A glutamate sits on a strand of our target, right beside a tryptophan, offering a binder negative charge next to a hydrophobic surface. The target is a YTH domain-containing protein from Oomycota, and we approach it with a helical minibinder of 94 residues.

Here is the target: MAPSNGKLSLTKNGKKRRRPKLAPRYTDAASDAHVLDPRSIAMNAENEPLLHDVFTTSTCRCFILKSFSDANLHKSLKYGIWSSTYAHNMQLDQIFKSDLSSVRPVLFFFSVCDTRHFSGIARMTSSVRTDAKFALWEKPKYEGVFHVEWLLVKDVPNHALTGIKMSNTPSKKSITSCRDCEEVLYDEASEFISIFTKFPHRTSAWDDYNHFDRLQTQLEAKRSLRASDPTDVSTYLTPIEPV

And here is the starting binder: MEEVEELLSKAFAVYREYRRERWELIRKIRENPNRKENMEAFRKFSEKYSKKFDKLLKEAEEIGDPEQAEIGRTLVNFFKRQSLGALLFILEQQ

The predicted pose of the binder on its target:
Amino acid sequence: MAPSNGKLSLTKNGKKRRRPKLAPRYTDAASDAHVLDPRSIAMNAENEPLLHDVFTTSTCRCFILKSFSDANLHKSLKYGIWSSTYAHNMQLDQIFKSDLSSVRPVLFFFSVCDTRHFSGIARMTSSVRTDAKFALWEKPKYEGVFHVEWLLVKDVPNHALTGIKMSNTPSKKSITSCRDCEEVLYDEASEFISIFTKFPHRTSAWDDYNHFDRLQTQLEAKRSLRASDPTDVSTYLTPIEPV
Amino acid sequence: MEEVEELLSKAFAVYREYRRERWELIRKIRENPNRKENMEAFRKFSEKYSKKFDKLLKEAEEIGDPEQAEIGRTLVNFFKRQSLGALLFILEQQ
């Protein structure tokens, strides 16, 4: 009889349904033998100075964004778009449209839920279009869409960042415990960017990009989606009915 | 390897040029109240860079190793797709 200290742990109700998938992208135990994706190396090297310039020459507003899945992160990399809940979209839209938005960039620190790492840094580059939704989100089915420009794409584990405490929260919680669309104040954002850029590059969302791209192609074939230009996001935007 | 690395280097050079000219276009559009002129400037900018990225996509198709060709294609498409997003906001304000 194994009791267990972790008795709660295993009661597998037989619910584990393992899907054949590629190996998890990030592992803390990964050795130095991991082969880096050349897209990730070149992109990060090119964009680190740009991010530094943007952050140091303006008063940025910074927010945590949480992705439901790596599949949604792939779509953001592929199409340069994002979306969240209606309330979060409206909050971000208002900030972007303010008189200060031309001199106050909006930056996003992305993490995929349940992965224990952050996946990259992007910048908001459009207002929110509220009359459409992007058809290929895995879920939730968000309405509205806005554009982002990805600056850095690499995985940085939560344990490298957990020491950053959010001074704008009552409990001073770790930045790694934030929810979607929580604002990160300047000092904490500066610390995040410093740790993020200095952390050694090991894995990134580019590592499984081709996997999710093939899954998208299969999904499109099953749904008979016609994409005359598969690089054009407009083929995948569907209108939101007004009434 | 060397083929895809050369393509990536070209793609970043085009993307760097694109980013610089995009900021200049943003500044010009904000300073110019003439919507017609701004739309034409946007169209010319978009056409110029669409052509440059499409040329790079053709070069990626010529890479012999299919895996390297796919790496090149995906990065060039990544840049191409990010190229258009920022300008939509500016034109919406007019």

Every structure and effect I describe is computed, with nothing measured.

Binder helix 1 brings Y15, R19 and R22 to that glutamate, the target's E149. Helix 3 lays I71, L75 and F78 across a patch that includes the target's P38, R39 and W206. We compare each variant with the parent, meaning the best design so far, and mutations are always in the binder.

We begin with Y15K/L75K, for which predicted binding strength shrinks sharply. In the parent, Y15 hydrogen-bonds to target E149, and L75 rests against target R39 and W206. The variant cannot be placed reliably. A lysine beside R39 plausibly brings repulsion, though we cannot separate the two mutations.

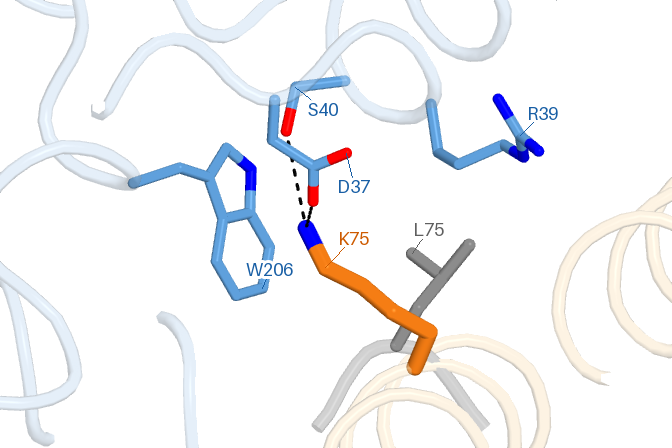
L75K near target R39 and W206, with the old side chain gray, the new one orange and target residues blue. Throughout, dashed lines are the polar contacts of just the one model drawn; the discussion ignores those that don't recur across predictions.

With Y15R/F78L, the complex is predicted to be about as tight as the parent's. R15 makes a salt bridge to target E149, while binder R22 loses its own. Leucine keeps the phenylalanine's contacts with target L77 and W206 but gives up M43 and W150. Gains and losses may cancel, and we keep the starting design.

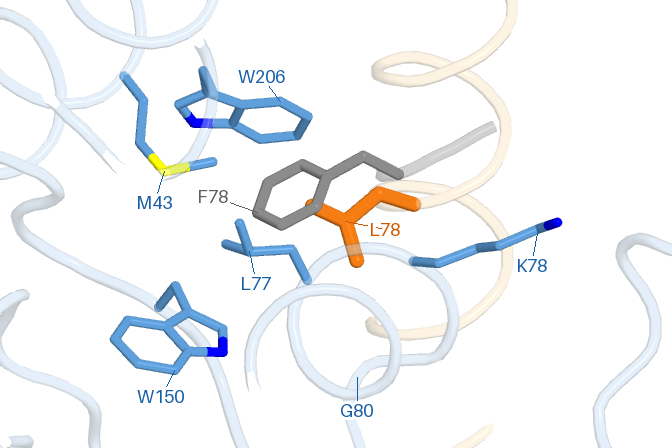
F78L among target M43, L77, W150 and W206.

If the binder takes on F78V alone, its predicted engagement is greatly enhanced. Valine leaves the ring's hydrophobic partners and touches the target's K78 instead, while binder F89 gains target V145. The contacts alone hardly explain so large a gain; perhaps a smaller side chain lets the helix settle better. This becomes the parent.

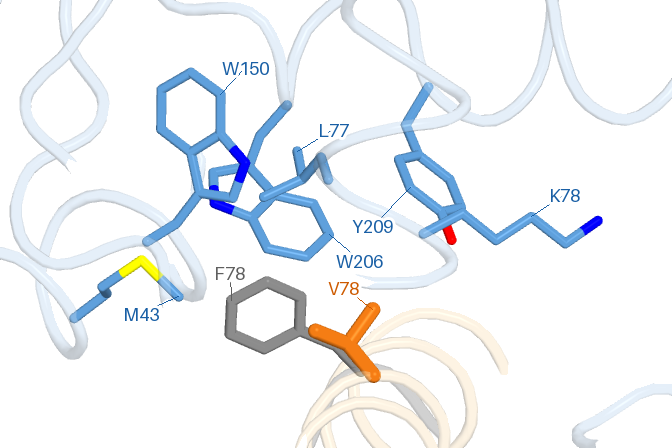
F78V with target M43, L77, K78, W150 and W206.

After Y15D/Q93E, modelled binding is better than the parent's. Aspartate gives up the tyrosine's hold on target E149 and finds no steady partner, but binder R19 gains a hydrogen bond to the backbone of target W150. Position 93 trades hydrogen bonds to target K97 and the V128 backbone for one to S127, and still lies against K97, whose charge may suit a glutamate. We carry both mutations forward, unable to divide the credit.

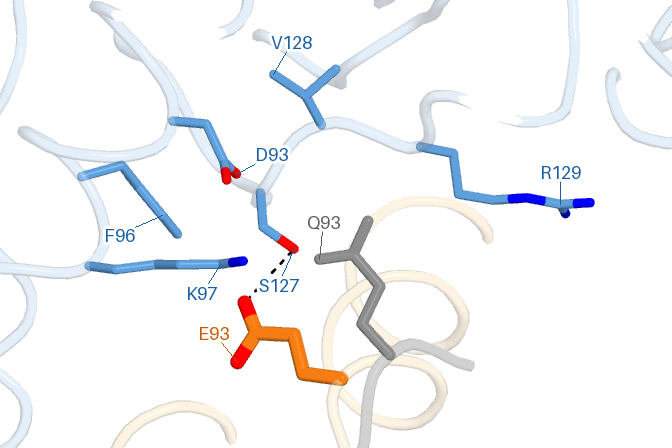
Q93E beside target K97, S127 and V128.

According to the prediction, R16H/R27K makes the binder better at holding the target. R16 has a salt bridge to target E46; histidine instead nestles against E46 and L50 and hydrogen-bonds to N47. Position 27 shifts from target S101 to S102, and binder E92 gains a salt bridge to target R129. The compact polar ring may fit this helix better, although either mutation could be responsible. Both join the parent.

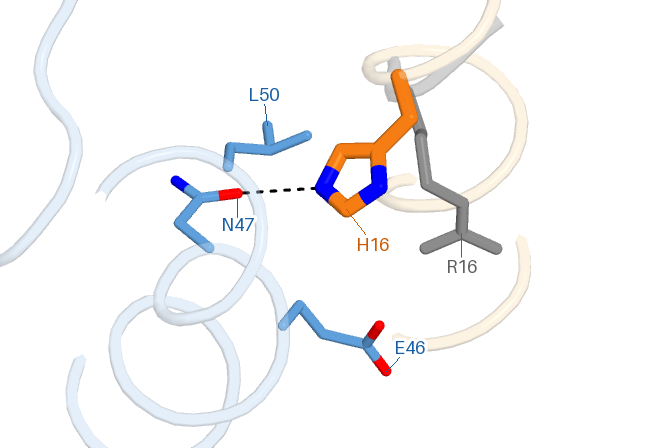
R16H next to target E46, N47 and L50.

Swapping in I63V/G85A is expected to leave an about equally good binder. Loop position 63 has no stable target contact either way. G85 only grazes target H147, whereas alanine's methyl meets target V233. Nearby contacts come and go, apparently in balance, so the parent stays.

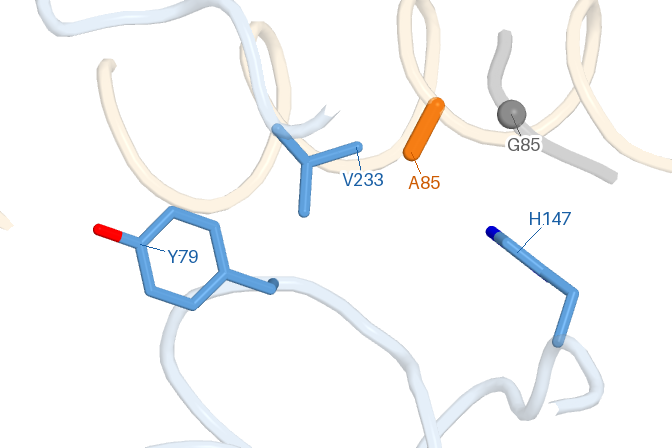
G85A with target Y79, H147 and V233.

For the R19T/Q82F variant, computed binding strength falls steeply, and no trustworthy arrangement emerges. The parent's R19 pairs with target E149 and reaches the W150 backbone, while its Q82 hydrogen-bonds to the backbone of target L77. Threonine is probably too short for the first job, and phenylalanine has no polar group for the second. We keep neither.

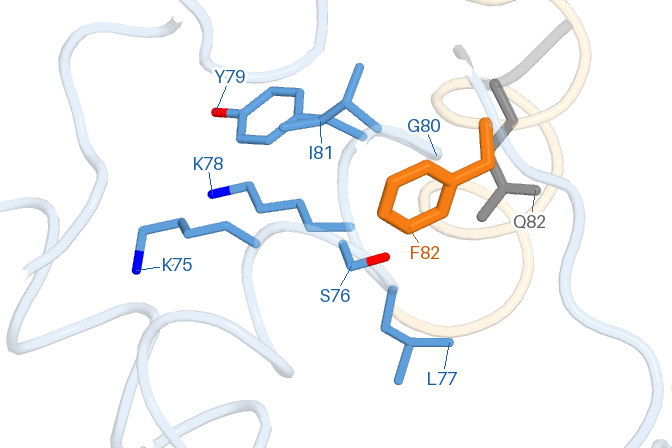
Q82F, overlaid on the parent's pose, near target L77 and G80.

The complex bearing H16R/I71Q is predicted to be far looser than the parent's. Arginine returns to its salt bridge with target E46, giving up histidine's contacts with N47 and L50. Glutamine touches target P38 and R39 just as isoleucine does, but a polar amide may suit the proline ring poorly. Binder R19 also loses its backbone hydrogen bond. The parent stands.

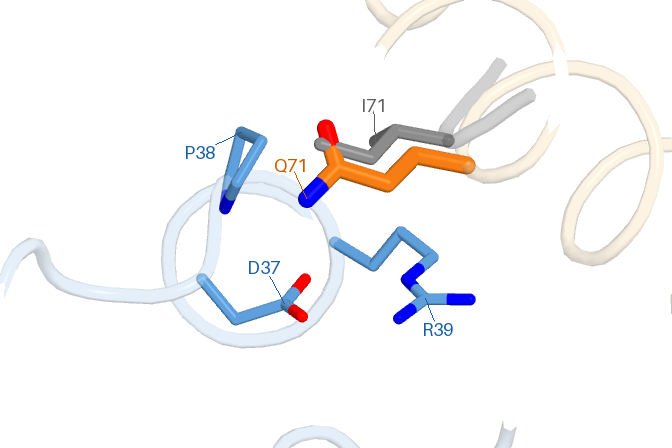
I71Q beside target D37, P38 and R39.

If the binder takes on R22E/K27E, we expect its engagement to be severely impaired. In the parent, R22 forms a salt bridge with target E149 and K27 touches target S102; the variant has no dependable placement. Both charges are reversed, and repulsion from E149 is a reasonable suspect. We leave this pair behind.

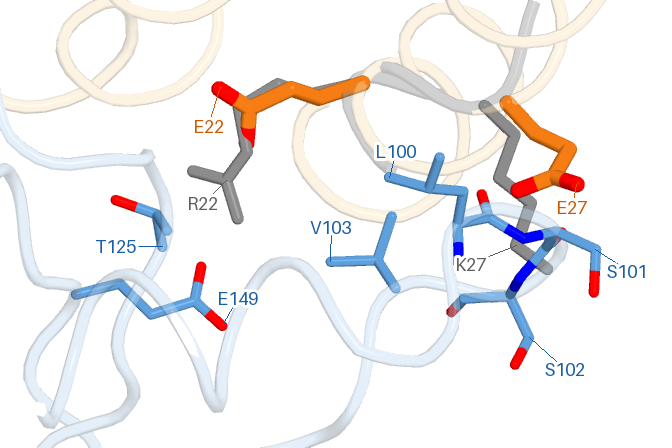
R22E/K27E, overlaid on the parent's pose, with target S102 and E149.

Predicted binding after R19A/R81K is far worse than the parent's, with no convincing bound position. Alanine cannot supply R19's salt bridge to target E149. The parent's R81 hydrogen-bonds to the backbone at target K78 and P230, a span that lysine may struggle to cover despite its matching charge. Either loss could matter, and neither mutation is kept.

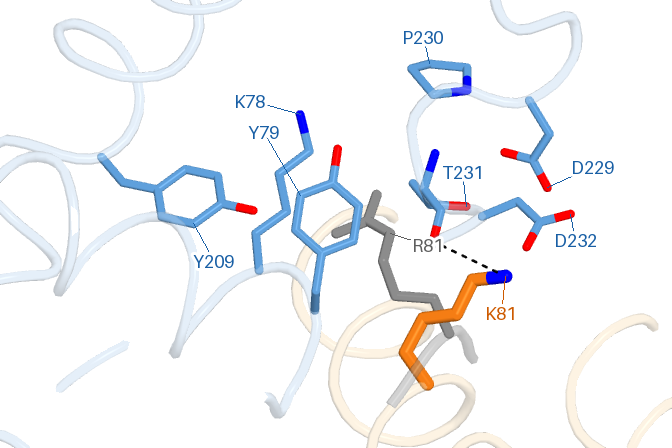
R81K among target K78, Y79, P230 and T231.

The prediction has R19W making the binder much worse at holding the target. The new contacts are too uncertain to read, but here the mutation stands alone. Tryptophan is bulky and uncharged, so it probably cannot replace arginine's reach to target E149 and the W150 backbone. A need for that long, charged side chain also fits the threonine and alanine variants. R19 stays.

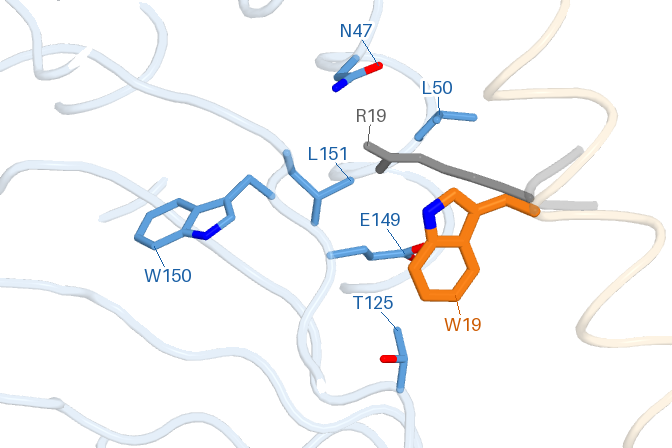
R19W, overlaid on the parent's pose, near target L50, E149 and W150.

Swapping in W23D/V78F leaves a much weaker predicted binder. The parent's W23 lies across target V103, R123 and T125 and hydrogen-bonds to E149; aspartate offers only a salt bridge to R123. Position 78 leaves target Y209 and regains its original hydrophobic partners. That reverses an earlier gain, so we cannot tell what losing the tryptophan costs. We retain the parent.

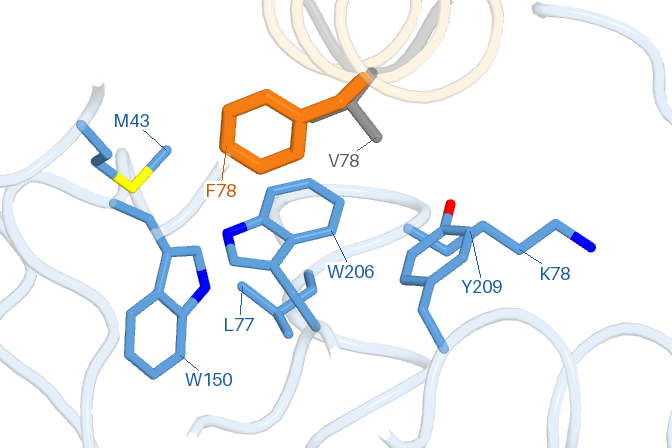
V78F among target M43, L77, W150, W206 and Y209.

For H16R/R81A, modelled binding strength shrinks. Position 16 again exchanges histidine's contacts for the salt bridge to target E46. Alanine at 81 still touches target T231 but loses the backbone hydrogen bonds, and binder R19 loses its bridge to target E149. These polar losses may all contribute, and the variant is set aside.

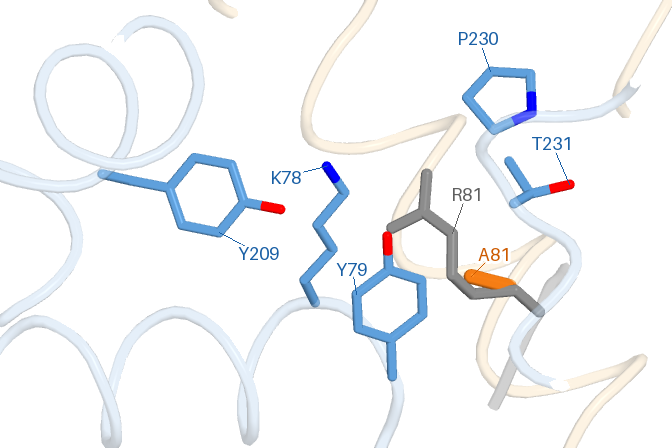
R81A with target K78, Y79, P230 and T231.

With L75E/I90A, the computed complex is much looser than the parent's, and its geometry is unresolved. The parent's L75 leans on target R39 and W206, and its I90 on target S126. Both variants with a charge at 75 fare badly, suggesting a need for hydrophobic packing, though each carries another mutation. The parent is unchanged.

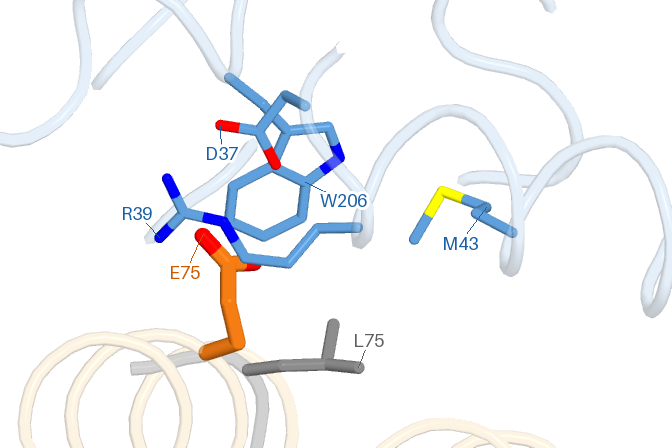
L75E, overlaid on the parent's pose, near target R39 and W206.

If the binder takes on R22E/R35H, its engagement is predicted to be impaired. Position 22 loses its salt bridge to target E149 and finds no lasting replacement. Position 35, on helix 2, has no steady target contact before or after, so the charge reversal is the likelier cause. Neither mutation goes forward.

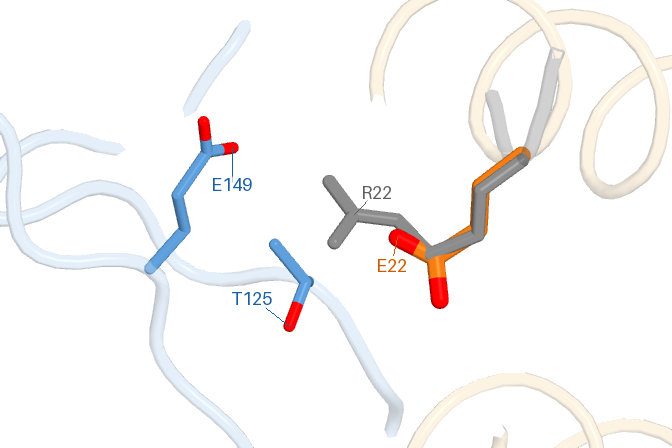
R22E with target T125 and E149.

The best design overall carries Y15D/R16H/R27K/F78V/Q93E. It is predicted to bind far better than the start, through a confidently modelled interface.

Here is its sequence: MEEVEELLSKAFAVDHEYRRERWELIKKIRENPNRKENMEAFRKFSEKYSKKFDKLLKEAEEIGDPEQAEIGRTLVNVFKRQSLGALLFILEEQ

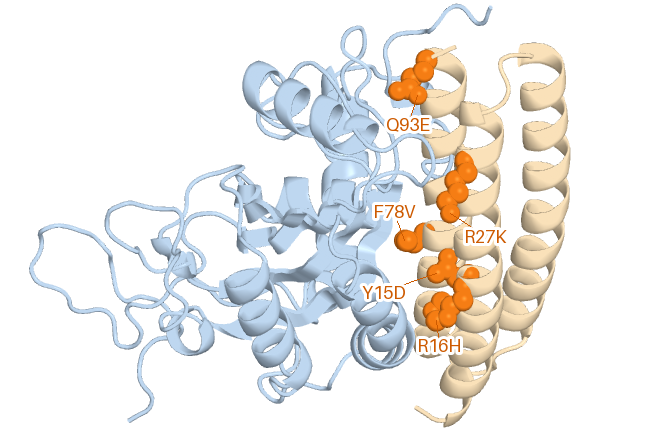
The whole final complex, with the target pale blue, the binder pale orange and side chains that differ from the start as orange spheres.

So what does this target want? On binder helix 1, the predictions favor arginines at 19 and 22 facing target E149, with the clearest evidence for R19. From paired mutations, they also lean toward histidine at 16 against target E46, N47 and L50, and perhaps tryptophan at 23 over target V103, R123 and T125.

On binder helix 3, they clearly favor a small valine over phenylalanine at 78. More tentatively, they favor aliphatic side chains at 71 and 75 against target P38, R39 and W206, arginine at 81 and glutamine at 82 to bond with the target's backbone, and glutamate at 93 near target K97. They argue against shortening R19 or making it aromatic, placing an acid at 22 or a charge at 75, and filling position 78 with a large ring simply because it touches more of the target.